Client: The target is GreA, a bacterial transcription elongation factor. The site combines a hydrophobic patch with the loops around it.

Target sequence: MGKFITEEGLKKIKDELENRKVTIRQSIANAIKEAKEQGDLSENAEYSEAKRQQAENEARIAELEFMLKESTVVKYDKTSGGVQMGSKVMVKFSAQGGSASGGDGSEMEFQIVGSNEANPSEMKISNESPMGKAFMGHAKGDKVEVDTPVGKMKYEILDVK

Starting minibinder: MNEFDRLQRRILRLLRLAKRIRDEEIREKITHILDSLFVILQMLRHLYNKNPGNRYIVKMVEDRLKKMDDALDEIEKEIRRIIRNQ

Consultant: All structures and outcomes here are computed from models of the interface, not measured. The binder meets the target through its second and third helices. Each variant edits the working design, the best binder so far.

Client: In helix 2, E24 grazes target K3, while V39 rests against target P120, M123 and M131. How's binding affected by E24D/V39S?

Consultant: Very negatively, the prediction says. D24 has no stable contact, S39 only brushes target P120 and I125, and binder F38 loses target S121. Removing valine's hydrophobic bulk is the likelier cause.

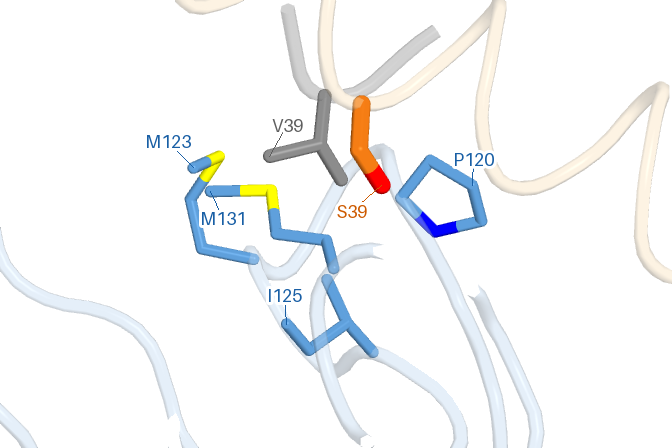
V39S, with the old side chain gray, the new one orange, and target P120, M123, I125 and M131 blue. Dashes in these pictures mark polar contacts in a single prediction; a bond that most other predictions lack is treated as absent in the text.

Client: S36 lightly touches target I125, S129, P130 and M131, and K67 in helix 3 meets target V150. What's the binding outcome of S36I/K67W?

Consultant: A large predicted reduction, with no reliable placement of the binder. Either larger side chain might crowd the interface.

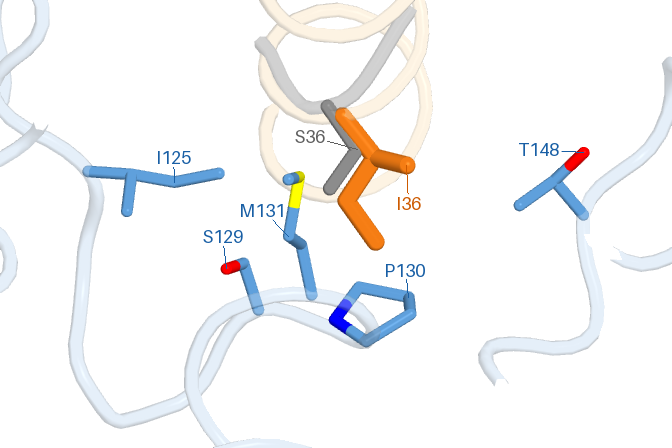
S36I laid onto the earlier design's pose, near target I125, S129, P130 and M131.

Client: H32 lies against target E128 and S129, D35 against target P120, and L37 against target P149. True or false: H32L/D35N/L37Q weakens binding.

Consultant: True, it is predicted to become far weaker. The binder's position is uncertain, so contacts cannot tell us which edit is responsible.

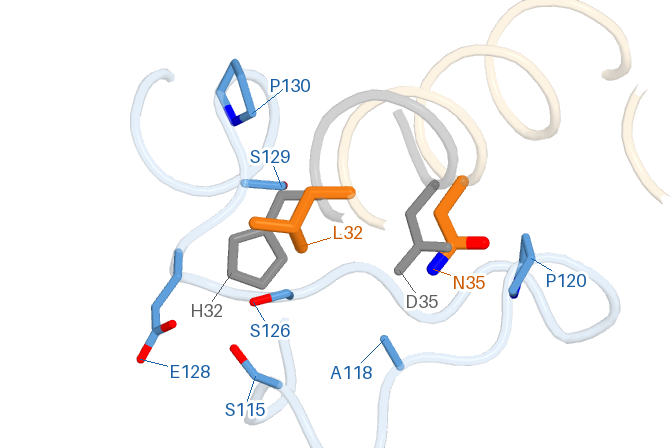
H32L/D35N with target P120, E128 and S129.

Client: In helix 2, I40 contacts target T148 and M153, and Q42 contacts target M123. Characterise the binding outcome of I40M/Q42F.

Consultant: Severely impaired binding in the model. No dependable pose emerges, leaving the cause open.

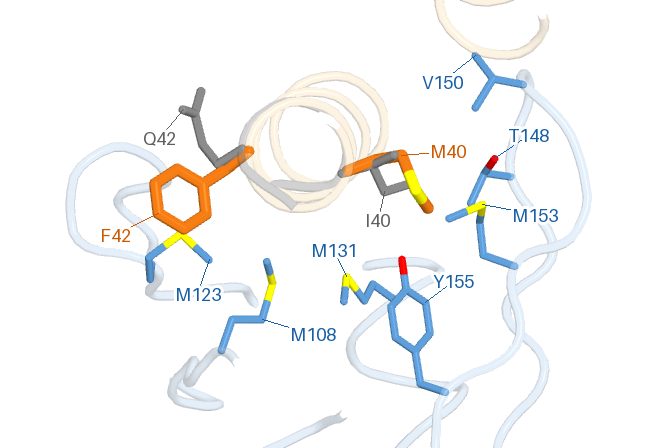
I40M/Q42F with target M123, T148 and M153.

Client: I40 sits on target T148 and M153, L47 on target F93, and K50 on target G105. How's binding affected by I40V/L47Q/K50L?

Consultant: Negatively, by prediction. V40 keeps only target M153, Q47 still meets target F93, and L50 touches target S106. Valine may be too short to fill its space, though it is one edit among three.

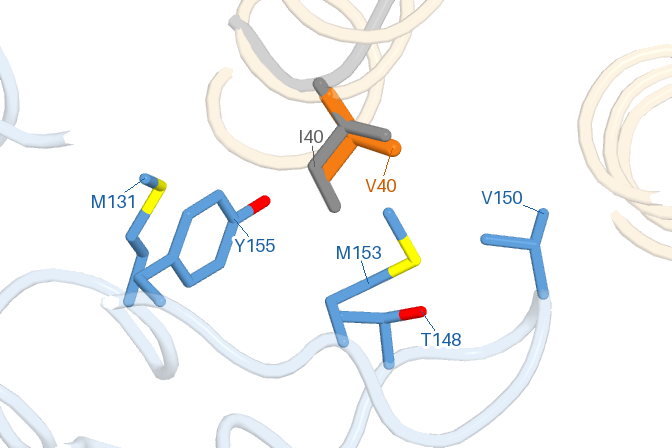
I40V beside target T148 and M153.

Client: What's the binding outcome of I40L/Y56K? I40 has those same partners, and Y56 in helix 3 touches target G97.

Consultant: A predicted improvement, and this becomes the working design. L40 contacts target F93 and M153, while K56 has no steady partner. Binder M43 gains target M123, and binder M60 loses target F93. Leucine branches farther from the backbone than isoleucine, which may suit this hydrophobic patch, but neither edit is tested alone.

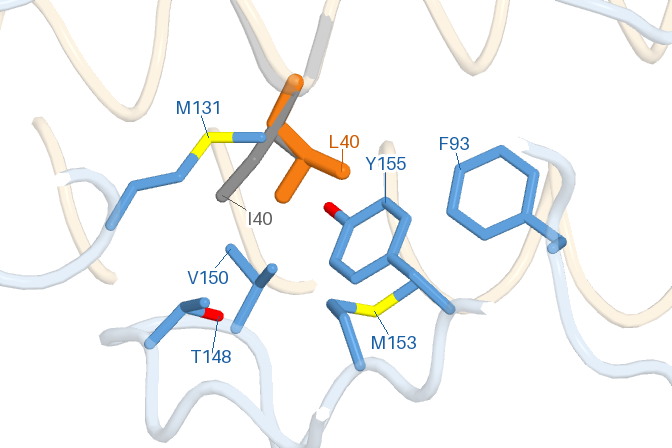
I40L among target F93, T148 and M153.

Client: L44 leans on target F93, and N54, in a binder loop, has no lasting contact. True or false: L44I/N54S makes a weaker binder.

Consultant: True, computed binding is much weaker. I44 scarcely reaches target F93, S54 stays unengaged, and binder R64 loses its hydrogen bond to the target K152 backbone. Leucine's shape probably fits the aromatic ring better, although the loop edit could matter too.

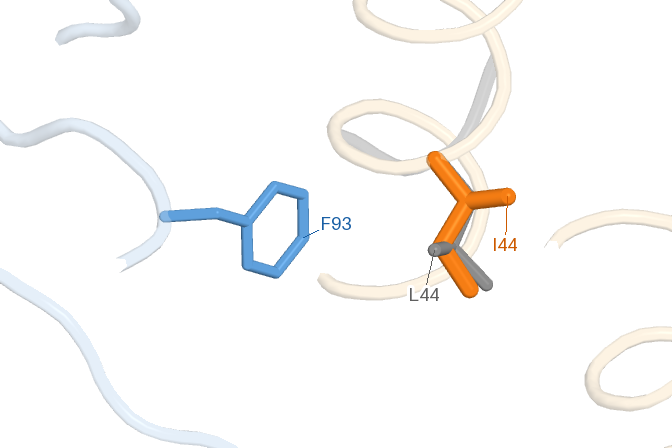
L44I next to target F93.

Client: I57 brushes target A100. R64 lies along target V150 and M153 and hydrogen-bonds to the target K152 backbone. Characterise the outcome of I57M/R64E.

Consultant: Greatly impaired predicted binding, without a trustworthy pose. Glutamate's negative charge may sit poorly near backbone carbonyls, but I57M could also be responsible.

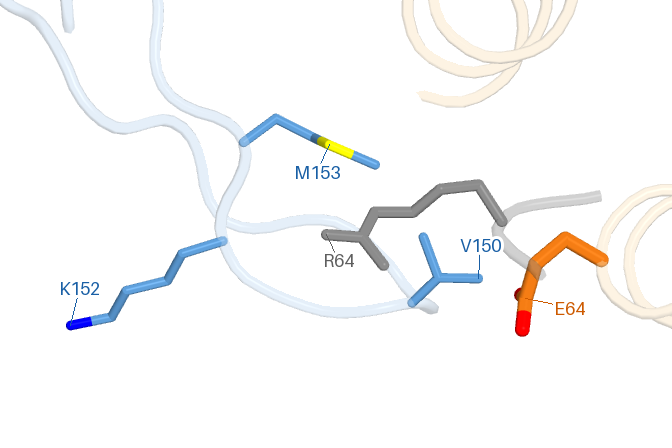
R64E with target V150, K152 and M153.

Client: L40 touches target F93 and M153, and K67 touches target V150. How's binding affected by L40M/K67Y?

Consultant: Very negatively, in the model. Y67 keeps target V150, and M40 meets target T148, V150 and M153. Binder positions 40 and 43 both lose target F93, suggesting that covering this ring matters more than gaining other neighbours.

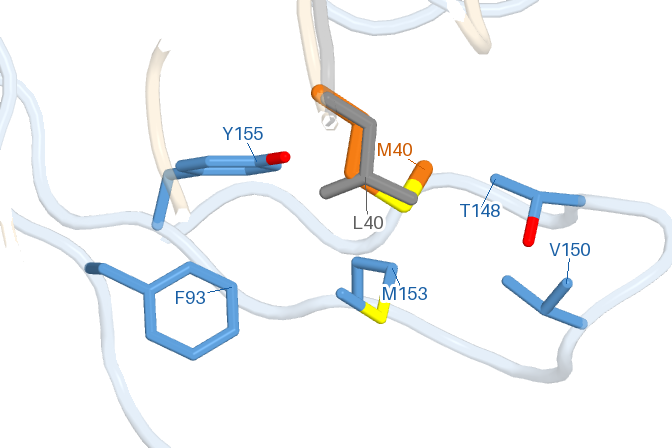
L40M among target F93, T148, V150 and M153.

Client: H32 hydrogen-bonds to target S115 and rests on target E128 and S129, while K56 lacks a steady partner. What's the binding outcome of H32L/K56H?

Consultant: No meaningful predicted shift, so the working design stays. L32 keeps the packing without the hydrogen bond, and H56 is unengaged. Binder V39 loses target M131, and binder A71 loses target P149. The histidine's bond looks dispensable, which points toward D35N or L37Q in the earlier triple edit.

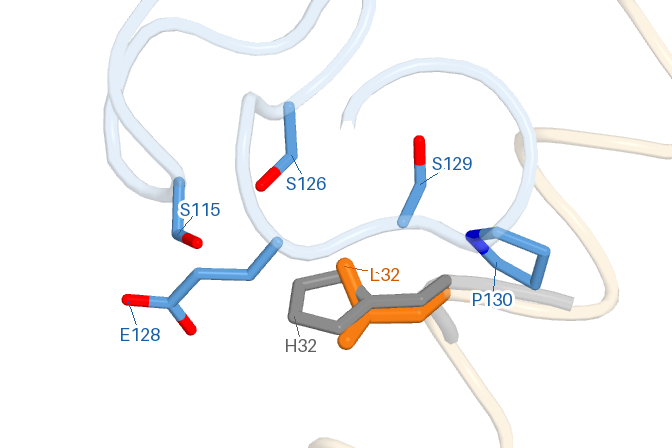
H32L near target S115, E128 and S129.

Client: F38 covers target P120 and S121, N54 is unengaged, and R64 holds target V150, K152 and M153. True or false: F38Y/N54D/R64Q weakens binding.

Consultant: True, it is expected to weaken. Y38 adds a hydrogen bond to target S121, D54 stays free, and Q64 only skims target V150 and M153. Binder I33 gains target P149, but binder M43 trades target F110, M123 and M131 for V91. That disturbed hydrophobic packing may outweigh the new bond.

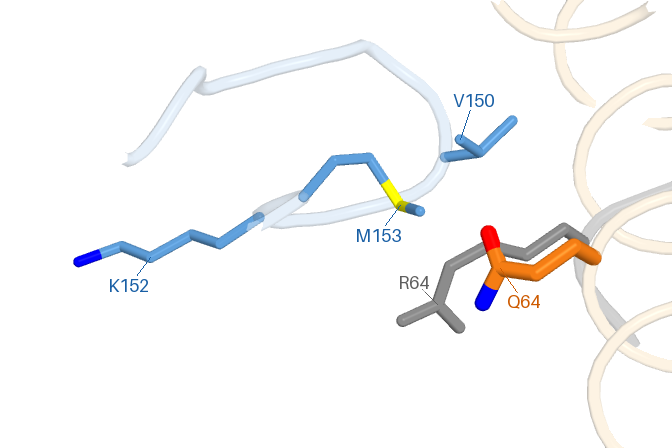
R64Q beside target V150, K152 and M153.

Client: E24 grazes target K3, and Q42 lies on target M123. Characterise the binding outcome of E24Q/Q42K.

Consultant: Improved binding is predicted, and both edits enter the working design. Q24 has no stable contact. K42 keeps target M123 and hydrogen-bonds to the target S121 backbone. Lysine's hydrocarbon stem and donor tip plausibly serve both partners, though removing the charge at binder position 24 may contribute.

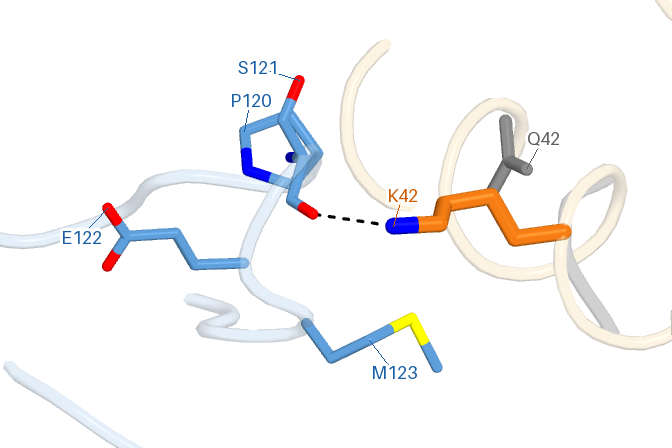
Q42K with target S121 and M123.

Client: L47 contacts target F93, and A71 in helix 3 contacts target P149. How's binding affected by L47R/A71I?

Consultant: Very negatively, as modelled. Both contacts persist, and R47 adds target S106 and a salt bridge to target D104. However, binder L40 loses target F93, and binder H32 loses its bond to target S115. The bulkier residues may shift the binder off its seat.

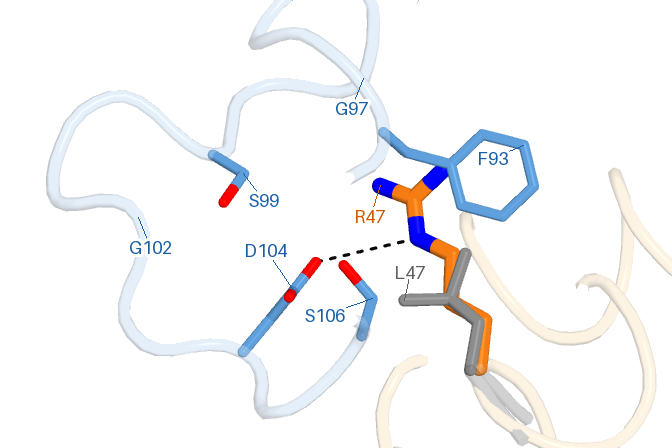
L47R with target F93, D104 and S106.

Client: R64 now bonds to the backbone of target V150 and K152 and touches target M153, while K67 meets target V150. What's the binding outcome of R64A/K67Q?

Consultant: No meaningful change is predicted, and neither edit is kept. A64 hardly reaches target V150, while Q67 stays against it. The arginine's bonds appear optional, so losing them is unlikely to explain the earlier setbacks by itself.

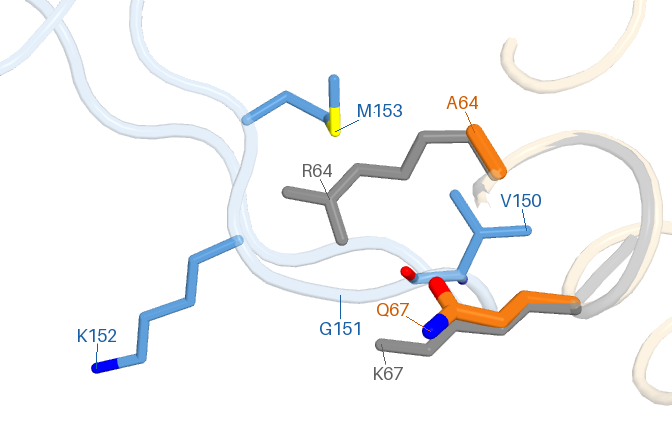
R64A/K67Q alongside target V150, K152 and M153.

Client: F38 covers target P120 and S121, K42 engages target S121 and M123, and L44 meets target F93. True or false: F38Y/K42R/L44K makes a weaker binder.

Consultant: True, predicted binding weakens. Y38 keeps only target P120, R42 adds a bond to that proline's backbone, and K44 moves to target M153. Among other shifts, binder L40 exchanges target F93 and M153 for T148. A charge at position 44 probably unsettles the hydrophobic patch, although Y38 also appears in another weaker variant.

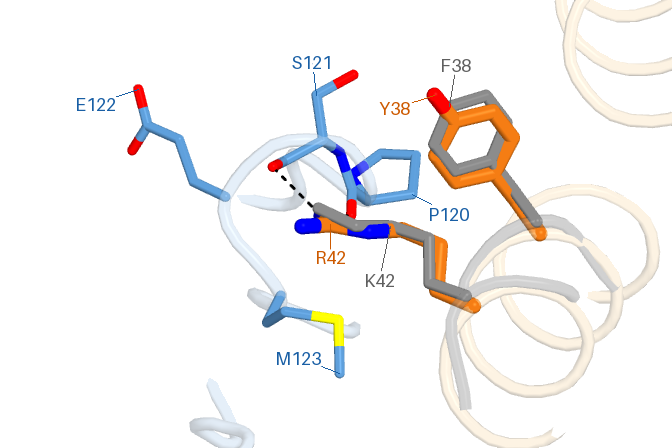
K42R/F38Y with target P120, S121 and M123.

Client: E28 forms a salt bridge with target K3 but lies near the like charge of target E128. L47 touches target F93. Characterise the outcome of E28D/L47Q.

Consultant: Essentially unchanged binding in the model, so the working design stands. D28 keeps the bridge and avoids the like charge. Q47 contacts target F93 and M108 and bonds to the target S106 backbone. Binder M60 regains target F93, while binder H46 loses target S106. These gains and losses may simply balance.

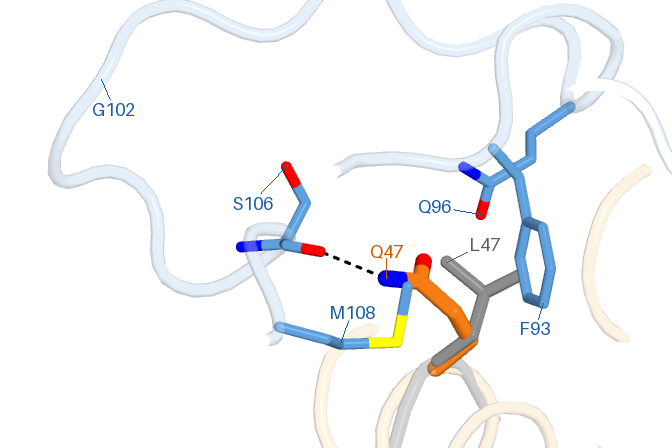
L47Q near target F93, S106 and M108.

Client: H32 engages target S115, E128 and S129, D35 rests on target P120, and S36 grazes target I125, S129, P130 and M131. How's binding affected by H32F/D35Q/S36D?

Consultant: Positively, by prediction, and all three join the working design. F32 spreads across target S115, S126, E128 and S129, and Q35 retains target P120. D36 hydrogen-bonds to target S129 and the backbone of target M131, also packing against that methionine, which binder V39 loses. Aspartate often suits the exposed backbone amides where a helix begins, as one does here in the target, and the phenyl ring may cover more surface. No single edit can take the credit.

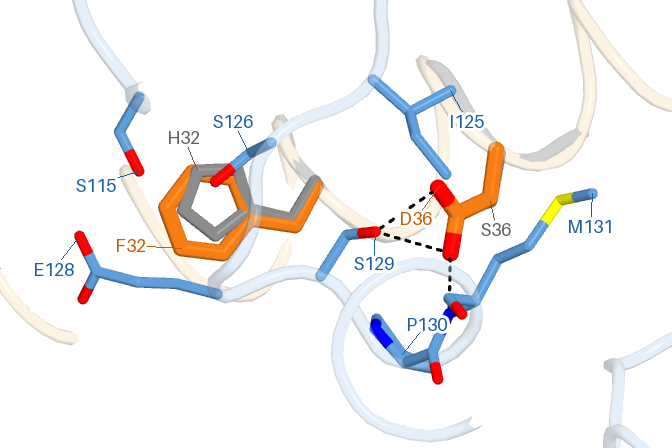
H32F/S36D with target S115, S126, E128, S129 and M131.

Client: Which design is best overall?

Consultant: The one carrying E24Q/H32F/D35Q/S36D/I40L/Q42K/Y56K. It is predicted to bind far better than the start, with a confidently modelled interface.

Final sequence: MNEFDRLQRRILRLLRLAKRIRDQEIREKITFILQDLFVLLKMLRHLYNKNPGNRKIVKMVEDRLKKMDDALDEIEKEIRRIIRNQ

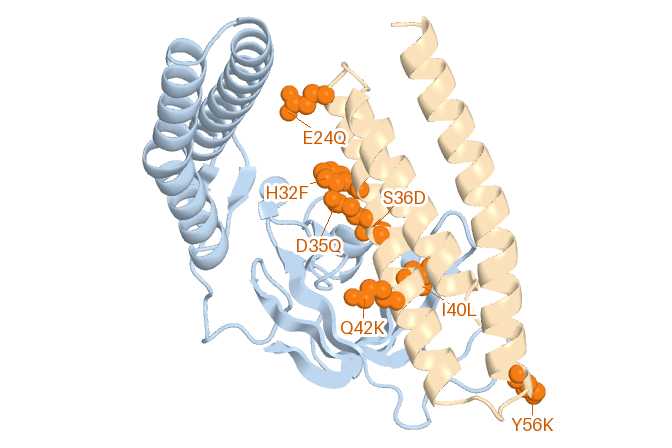
The final complex, with the target pale blue, the binder pale orange, and side chains that differ from the start as orange spheres.

Client: What does this target want from a binder?

Consultant: The predictions favor a hydrophobic centre on helix 2, with binder L40, M43, L44 and L47 around target F93, and binder F38 and V39 against target P120. Shape seems to matter: leucine fares best at 40 and 44, whereas 47 can tolerate glutamine.

Around that centre, they favor polar side chains that reach the target's backbone, namely aspartate at binder position 36 and lysine at 42, along with an aromatic ring at 32. Helix 3 looks more forgiving, accepting alanine at 64 with glutamine at 67.

They disfavor variants with serine at 39, methionine or valine at 40, isoleucine or lysine at 44, tyrosine at 38, arginine at 47, glutamate at 64, or large aromatics at 67, though each comes with other edits. Above all, added hydrogen bonds or salt bridges do not appear to compensate for lost packing on the target's hydrophobic patch.